# Reading an antibody interface with HigA

The starting design is an antibody Fv directed at a bacterial HigA family addiction module antidote protein.

Target: MAQQTKAKLDFIHPGEILALDFLEPMKITAYQLSKSIGIQQTRISEVIADKRGITADTALRLSRYFGNSAQFWMNLQVQYDLRIAQEKNADVYAQISTVSVA

Starting design: VH: EVQLVQSGAEVKKPGESLKISCKGSGYTSPFDTVGWVRQMPGKGLEWMGDILLMLSVATYSEKFKVQVTISADKSISTAYLQWSSLKASDTAMYYCARTTRSFSGNTIVVSFYWGQGTLVTVSS VL: DIVMTQTPLSLSVTPGQPASISCRSSQSLLSSNSKLRLHWYLQKPGQSPQLLIYKLSIRLSGVPDRFSGSGSGTDFTLKISRVEAEDVGVYYCSQDLNGKITFGQGTKVEIK

Computed backbone of the complex, before any changes:
């Protein structure tokens, strides 16, 4: 391993990624973000605290501000939602049979 | 591939100024932060401060904030550590460390790079 | 400043045996997002430091699974399940909770 090491991050909620991998490294406060993208600070704080999901509107605003794609944010939310559903209801889903086609 | 290359070893006298560099290859992203770490001979690691390359926003250790200046030139992906007046107690190895983030699809990779070190010797 | 205290400061280990390094912080390293801001570095003889463990327990790429980090609050441990010759060097814990970094004193690991 020459001069480079990497950490691939597991996340639980897209708000964690926003706070720890965007805002903190770029030294941006939740207040500054709320002012810059036109979303109430309380909504930003709820996303960061894992109490509110990222909607398409929020994803589009974040993508404009950070210069990444809105799809990046939506994929994070989809993966979180699937993970949470699986953790809560795995037995329900396991009882569903795959359709048979011959 | 990103590499960090630091400027060469320095032999200086007390009272002289010095500016050492830490150059990365390639593009400077908004997430790139370069930190400076001092290691005195036979001693441990001391964080001196860091800088966000794109915006030139520096954060300093209280111990070092009046002793050194940290600056950046984002156009050449380079950070600097500077003394206006060196002391013999500044004799040490100085490392730079760069952290960056990349985003691909729904994957986040945090990458950590270290320079090879710059030995600074300050003696009469 | 958050003070990081490592014990022991020096450790001699028979090859193949486990090693354990403790790190204590002067205050909790738990961030507002419930992440422990504790990291482990290794500096091999004559080399730059390298990050081994990020945010308590995340091993960096290329770091063998014999290395593991754990802990809570103010007490943290780095374990090496089977020490190898390539593991010699000085291990440092560090924190970055408030945007300022401090290191422990270092633990020198040797093969006896």
């Amino acid at each position: 391993m020459a001069q480079q090491t990497k950490a691939k991050l597991d996340f639980i909620h897209p708000g964690e990624i926003l706070a720890l991998d965007f805002l903190e490294p770029m030294k941006i406060t939740a207040y500054q973000l709320s002012k810059s993208i036109g979303i109430q600070q309380t909504r930003i704080s709820e996303v960061i605290a894992d109490k509110r999901g990222i909607t398409a509107d929020t994803a589009l605003r974040l993508s404009r501000y950070f210069g990444n794609s809105a799809q990046f944010w939506m994929n994070l939310q989809v993966q979180y939602d699937l993970r949470i559903a699986q953790e809560k209801n795995a037995d329900v889903y396991a009882q569903i049979s795959t359709v048979s086609v011959a | 591939e990103v590499q960090l290359v630091q400027s060469g070893a320095e032999v200086k006298k007390p009272g002289e100024s010095l500016k050492i560099s830490c150059k990365g290859s390639g593009y400077t992203s908004p997430f790139d932060t370069v930190g400076w770490v001092r290691q005195m001979p036979g001693k441990g690691l001391e964080w001196m401060g860091d800088i966000l390359l794109m915006l030139s926003v520096a954060t300093y250790s209280e111990k070092f904030k009046v002793q050194v200046t940290i600056s950046a030139d984002k156009s050449i992906s380079t950070a600097y550590l500077q003394w206006s007046s060196l002391k013999a107690s500044d004799t040490a190895m100085y490392y730079c460390a760069r952290t960056t983030r990349s985003f691909s699809g729904n994957t986040i990779v945090v990458s950590f790079y270290w320079g090879q070190g710059t030995l600074v010797t300050v003696s009469s | 400043d958050i003070v990081m205290t490592q014990t022991p400061l020096s450790l001699s280990v028979t090859p193949g045996q486990p090693a354990s390094i403790s790190c204590r912080s002067s205050q909790s390293l738990l961030s507002s997002n419930s992440k422990l801001r504790l990291h482990w570095y290794l500096q091999k003889p004559g080399q730059s430091p390298q990050l081994l463990i990020y945010k308590l327990s995340i091993r960096l790429s290329g770091v063998p699974d014999r290395f593991s980090g754990s802990g809570s609050g103010t007490d943290f441990t780095l374990k090496i399940s089977r020490v190898e010759a390539e593991d010699v060097g000085v291990y440092y814990c560090s924190q970055d909770l408030n945007g300022k970094i401090t290191f422990g004193q270092g633990t020198k690991v040797e093969i006896k």

All structures and binding outcomes here are computed predictions, not measurements. Binder residues are marked HC (heavy chain) or LC (light chain), unmarked residues are the target's, and numbering is sequential along each chain.

The stretch from HC I108 in CDR-H3 to HC W114 pairs backbone to backbone with target Q3 to L9. HC F31 and HC F103 meet F22, CDR-H2 lies beside M26 and K27, and CDR-L1 forms salt bridges with E16 and E24. Each mutant is compared with the parent sequence, the best design so far.

## The heavy-chain loops and their neighbours

Q: Suppose HC F31L/I108D were present. Would predicted binding be poorer?

A: Yes, poorer. HC F31 rested against F22 and HC I108 against I17, and the mutant cannot be placed reliably. Charge in a nonpolar site may be costly, but neither mutation is isolated.

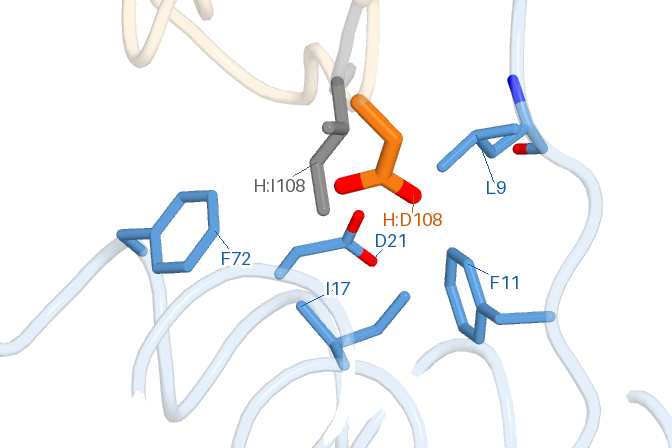
HC I108D overlaid on the parent's pose near L9, I17 and D21, with the old side chain gray, the new one orange and target residues blue. Only one of the repeated predictions is pictured each time, with dashes for its possible hydrogen bonds; a bond that most other predictions lack is treated as absent in the text.

Q: If the binder carried HC L55R, would its modelled binding get stronger?

A: Yes, it would. Leucine had no lasting contact, whereas arginine hydrogen-bonds to the backbone of M26 and K27, probably helped by its reach and multiple donors. The mutation is kept.

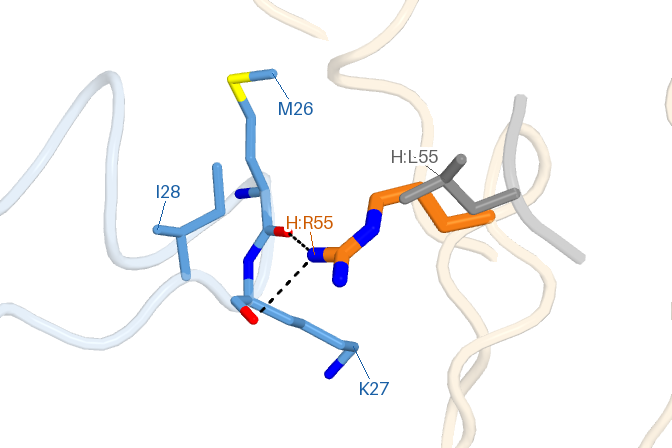
HC L55R beside target M26, K27 and I28.

Q: Is HC I108L predicted to bind less or more avidly than the parent sequence?

A: Less avidly. Both isomers make the backbone bond to L9 and touch L9, I17 and D21, so the contacts do not explain the loss.

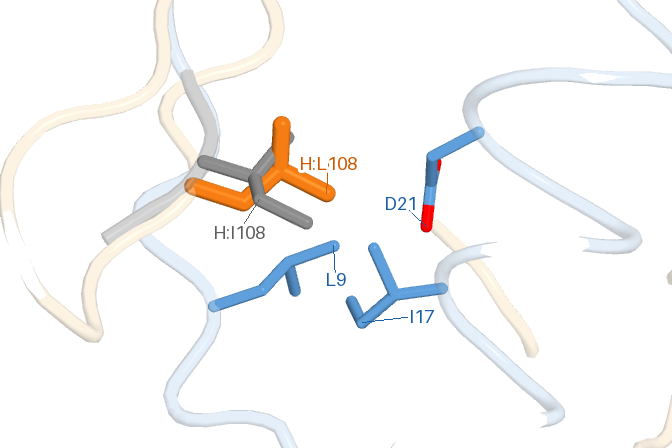
HC I108L among target L9, I17 and D21.

Q: True or false: HC L52E strengthens predicted binding.

A: False; it gets much weaker. Leucine lay against M26 and K27, and the mutant has no dependable placement. A carboxylate may be poorly tolerated beside methionine and backbone carbonyls.

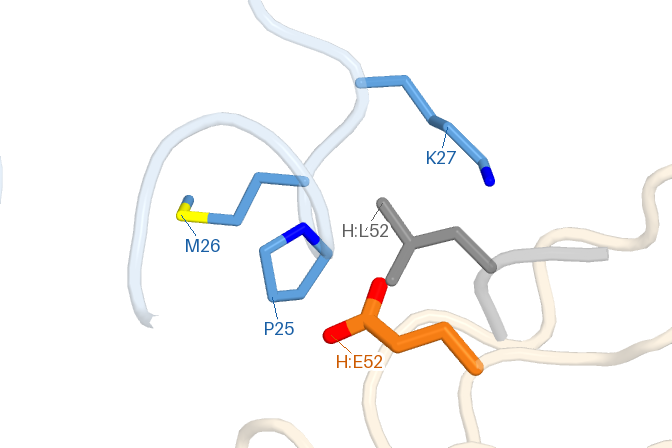
HC L52E near target P25, M26 and K27.

Q: How does HC F112L/LC N33D look for binding?

A: Very poor; modelled binding deteriorates sharply. HC F112 paired with the T5 backbone and LC N33 bonded to that of I48, but the new pose is uncertain. Aspartate cannot donate that latter bond, though either mutation could be responsible.

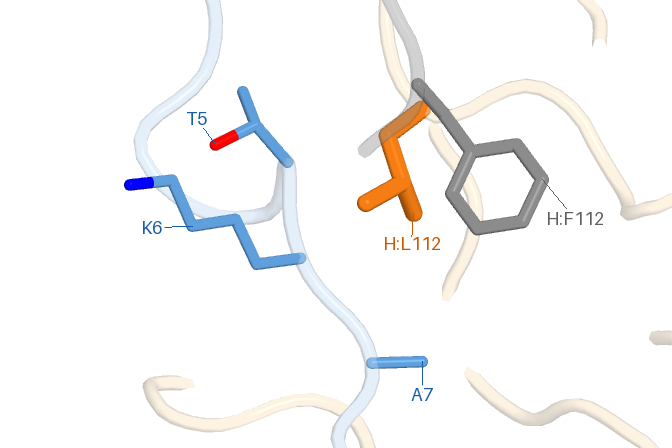
HC F112L overlaid on the parent's pose beside target T5, K6 and A7.

Q: Suppose HC L52N were present. Would a poorer binder be expected?

A: No, a better one. Asparagine trades contact with M26 and K27 for a hydrogen bond to the P25 backbone, while HC R55 settles against M26. A neutral donor seems to suit this spot, and the mutation is carried forward.

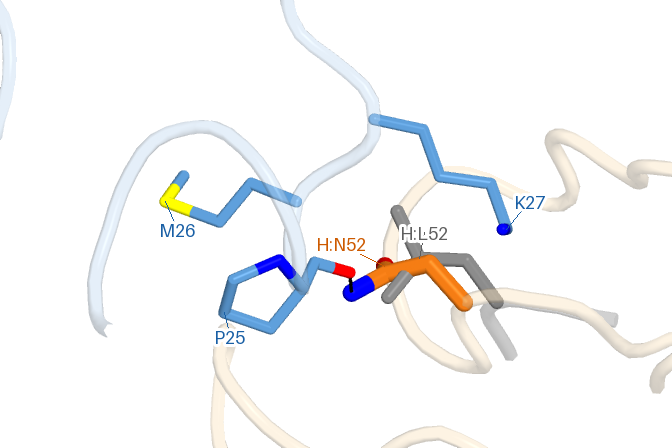
HC L52N near target P25, M26 and K27.

Q: If the binder carried HC R101E, would predicted binding get stronger?

A: No, it would stay about the same. A salt bridge with D21 becomes a like-charge encounter, the pose shifts, and HC I108 loses its bond to L9. New contacts from HC F103 to L9 and I17 may compensate.

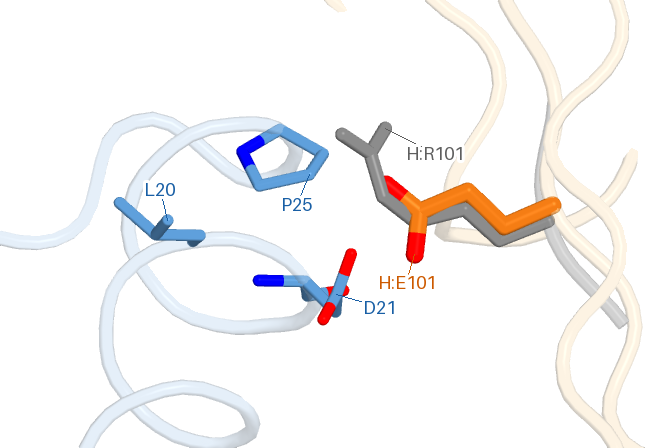
HC R101E facing target L20, D21 and P25.

Q: Is HC Y113A expected to bind less or more avidly than the parent sequence?

A: Far less avidly. Tyrosine both leaned on Q4 and hydrogen-bonded to it, and the alanine mutant finds no reliable pose. The side chain probably secures this end of the paired strands.

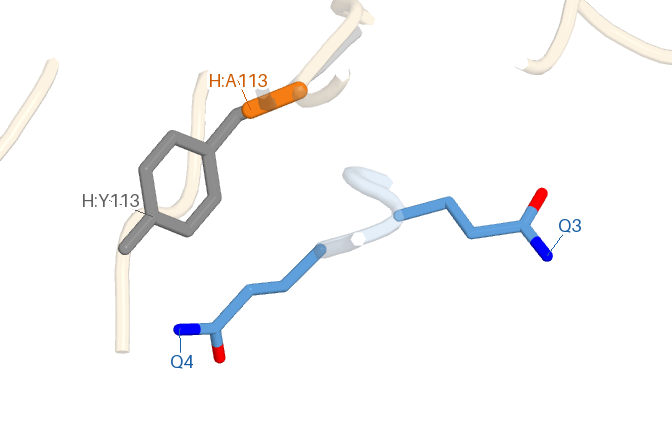
HC Y113A overlaid on the parent's pose beside target Q3 and Q4.

## Around target M26

Q: True or false: HC F31R strengthens modelled binding.

A: False; it is essentially unchanged. Arginine retains the contacts with F22 and M26 and adds D21 and P25. Its long aliphatic stem may stand in for the ring.

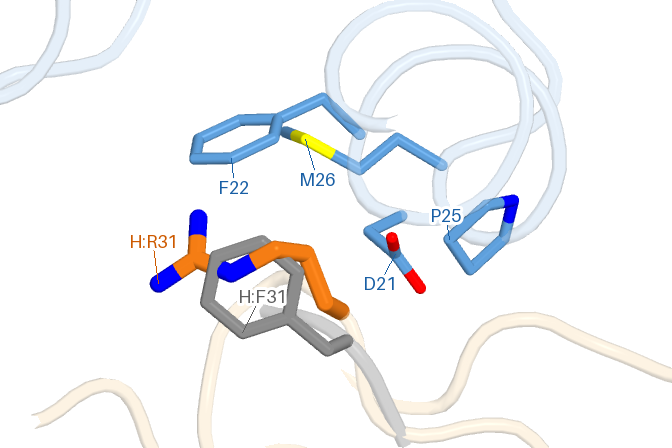
HC F31R with target D21, F22, P25 and M26.

Q: How does HC P30R look for binding?

A: Unremarkable, with predicted binding unchanged. Proline only grazed M26, and arginine's fuller contact apparently adds little.

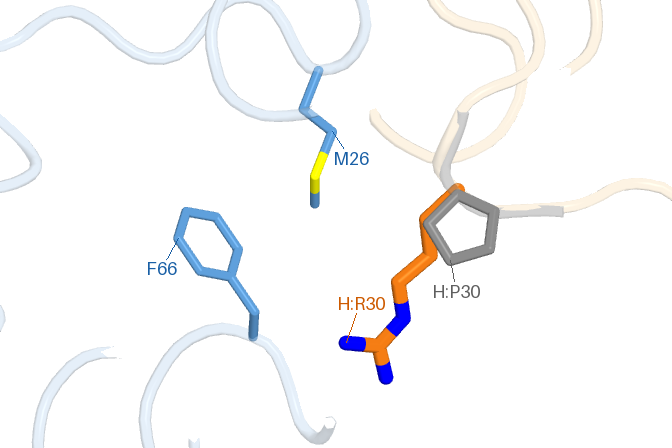
HC P30R near target M26 and F66.

Q: Suppose HC R55P/N106D were present. Would computed binding be poorer?

A: Yes, much poorer. HC R55 bonded to the M26 and K27 backbone and HC N106 touched Q79, while the mutant's placement is unresolved. Proline cannot supply those bonds, but its effect is inseparable from the aspartate's.

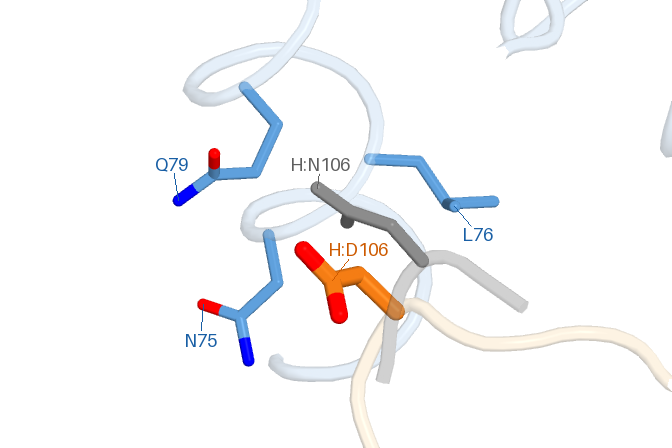
HC N106D beside target N75, L76 and Q79.

Q: If the binder carried HC R55K, would predicted binding get stronger?

A: No, it would weaken instead. Lysine keeps the bond to the M26 backbone but loses the K27 bond and the packing against M26. Arginine's branched head seems to offer more than charge.

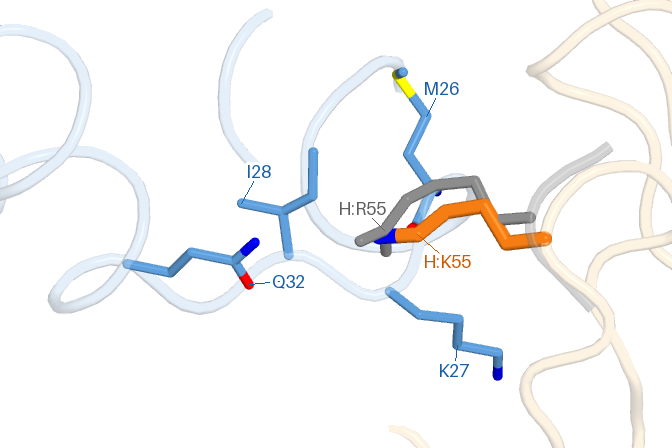
HC R55K near target M26, K27, I28 and Q32.

## The E16 to F22 helix and surrounding surfaces

Q: Is HC I108L/LC K35I predicted to bind less or more avidly than the parent sequence?

A: More avidly, and both mutations are kept. HC L108 retains the L9 backbone bond but leaves I17, which HC F103 now touches. LC I35 lies against E16, as lysine did. HC I108L alone fared worse, hinting that LC K35I helps, although the parent sequence has since changed.

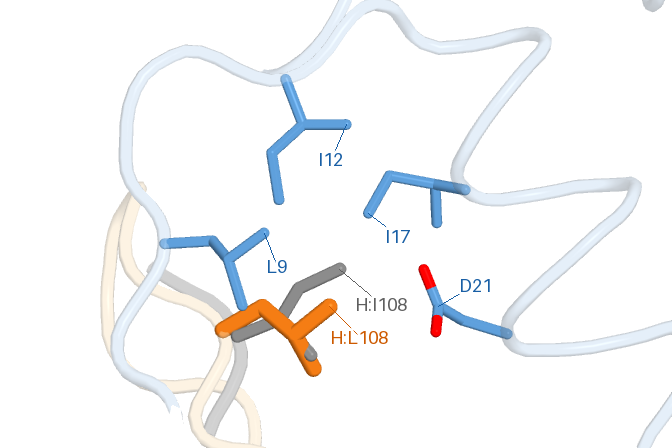
HC I108L among target L9, I12, I17 and D21.

Q: True or false: HC R101W strengthens predicted binding.

A: True, it improves, and the mutation is kept. Tryptophan gives up the D21 salt bridge and L20 backbone bond to lie against D21 and F22. The pose shifts, bringing HC P30 to F66 and HC F31 to F66 and F72. This nonpolar packing apparently outweighs the lost polar links from HC D50 and HC R55 to K27, and from HC N52 to P25.

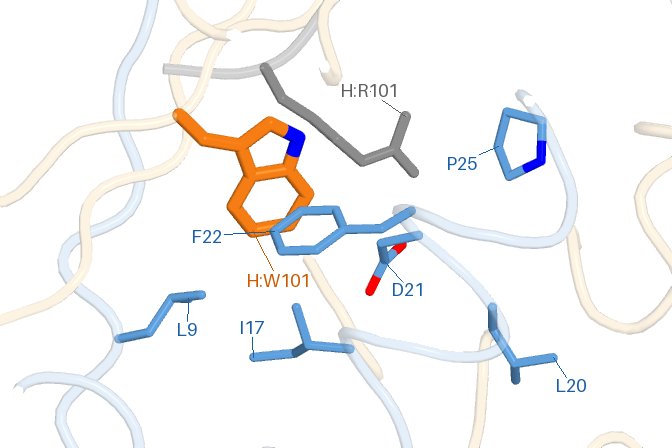
HC R101W with target L20, D21, F22 and P25.

Q: How does LC S31R look for binding?

A: Poor; modelled binding deteriorates. Serine skimmed E16 and L20, while arginine presses on L20 and forms a salt bridge with E24. Losses elsewhere, including the HC T59 bond to K27, may outweigh that gain.

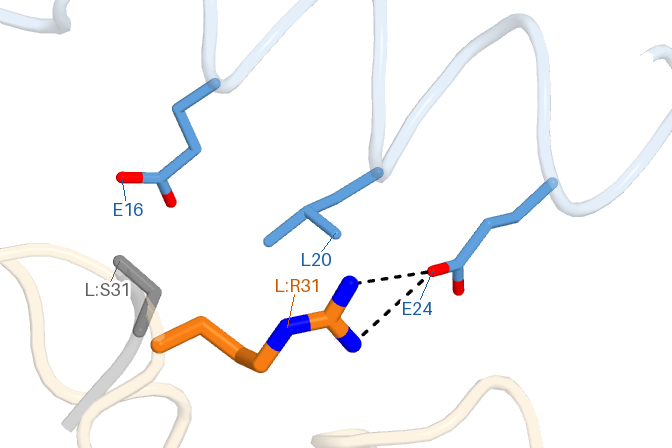
LC S31R near target E16, L20 and E24.

Q: Suppose HC N52F were present. Would a poorer binder be expected?

A: Yes, a far poorer one. Both residues touch M26, but HC P30 now loses F66, and HC F31 loses M26 and F72. The bulky ring may displace CDR-H1.

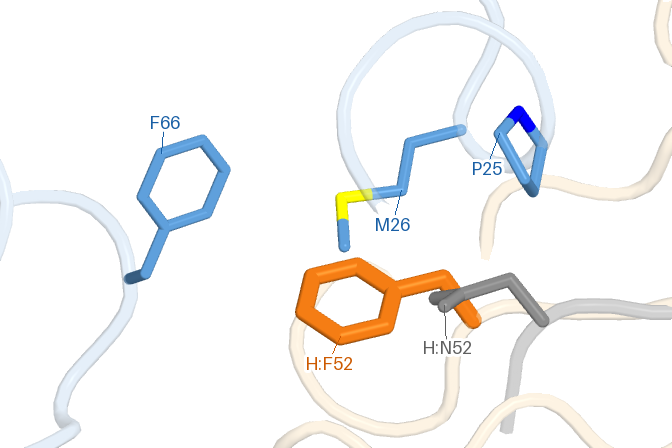
HC N52F beside target P25, M26 and F66.

Q: If the binder carried HC F103M/S111H, would computed binding get stronger?

A: No, it would stay about the same. Methionine covers F72, N75 and L76 as phenylalanine did, and histidine meets K6 more fully than serine, without net benefit.

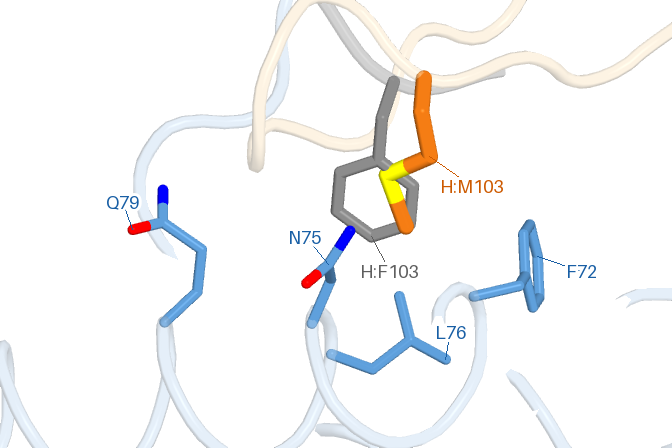
HC F103M against target F72, N75, L76 and Q79.

Q: Is HC N106G/LC L36R predicted to bind less or more avidly than the parent sequence?

A: Less avidly. HC position 106 only brushes Q79 either way. LC R36 gains contact with I12 and a salt bridge to E16, while HC L108 loses I12 and HC V57 loses M26. The rearrangement may be costly, but neither mutation can be singled out.

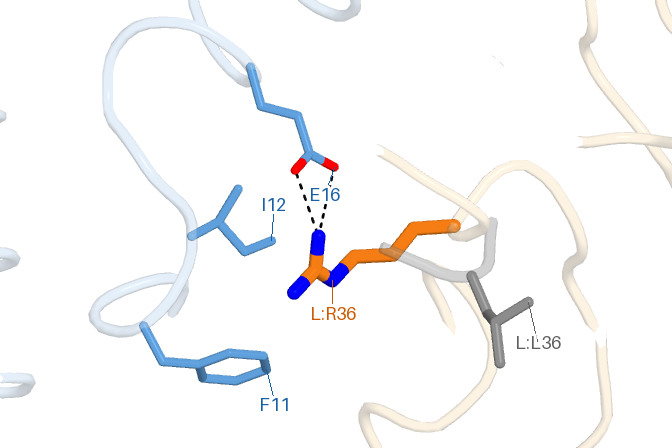
LC L36R near target F11, I12 and E16.

## The whole interface

The best design carries HC L52N/L55R/R101W/I108L and LC K35I, and is predicted to bind far better than the start.

Final design: VH: EVQLVQSGAEVKKPGESLKISCKGSGYTSPFDTVGWVRQMPGKGLEWMGDINLMRSVATYSEKFKVQVTISADKSISTAYLQWSSLKASDTAMYYCARTTWSFSGNTLVVSFYWGQGTLVTVSS VL: DIVMTQTPLSLSVTPGQPASISCRSSQSLLSSNSILRLHWYLQKPGQSPQLLIYKLSIRLSGVPDRFSGSGSGTDFTLKISRVEAEDVGVYYCSQDLNGKITFGQGTKVEIK

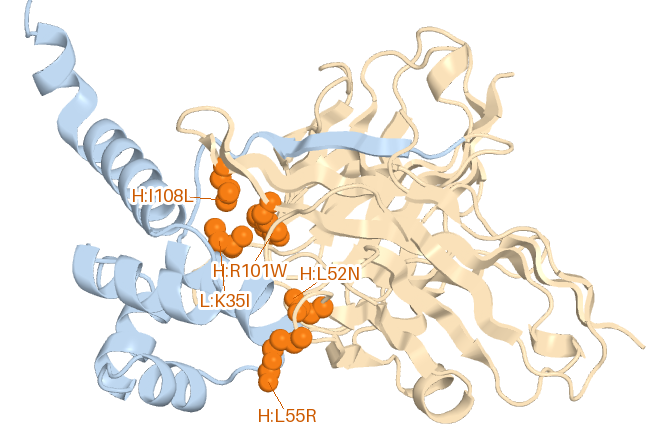
The final complex, with the target pale blue, the binder pale orange and side chains that differ from the start as orange spheres.

The predictions favor backbone pairing from HC 108 to HC 114 along the target's N-terminal strand, with an aliphatic residue at HC 108 and tyrosine at HC 113. They favor tryptophan at HC 101 against F22, and sizeable side chains capable of nonpolar packing at HC 31 and HC 103. Near M26, they prefer a compact, neutral asparagine at HC 52 and arginine's hydrogen-bond donors at HC 55.

They disfavor glutamate or a bulky ring at HC 52, lysine at HC 55 and truncation of HC Y113. Extra salt bridges are no guarantee: both mutants that added one through a CDR-L1 arginine lost contacts elsewhere and are predicted to bind more weakly.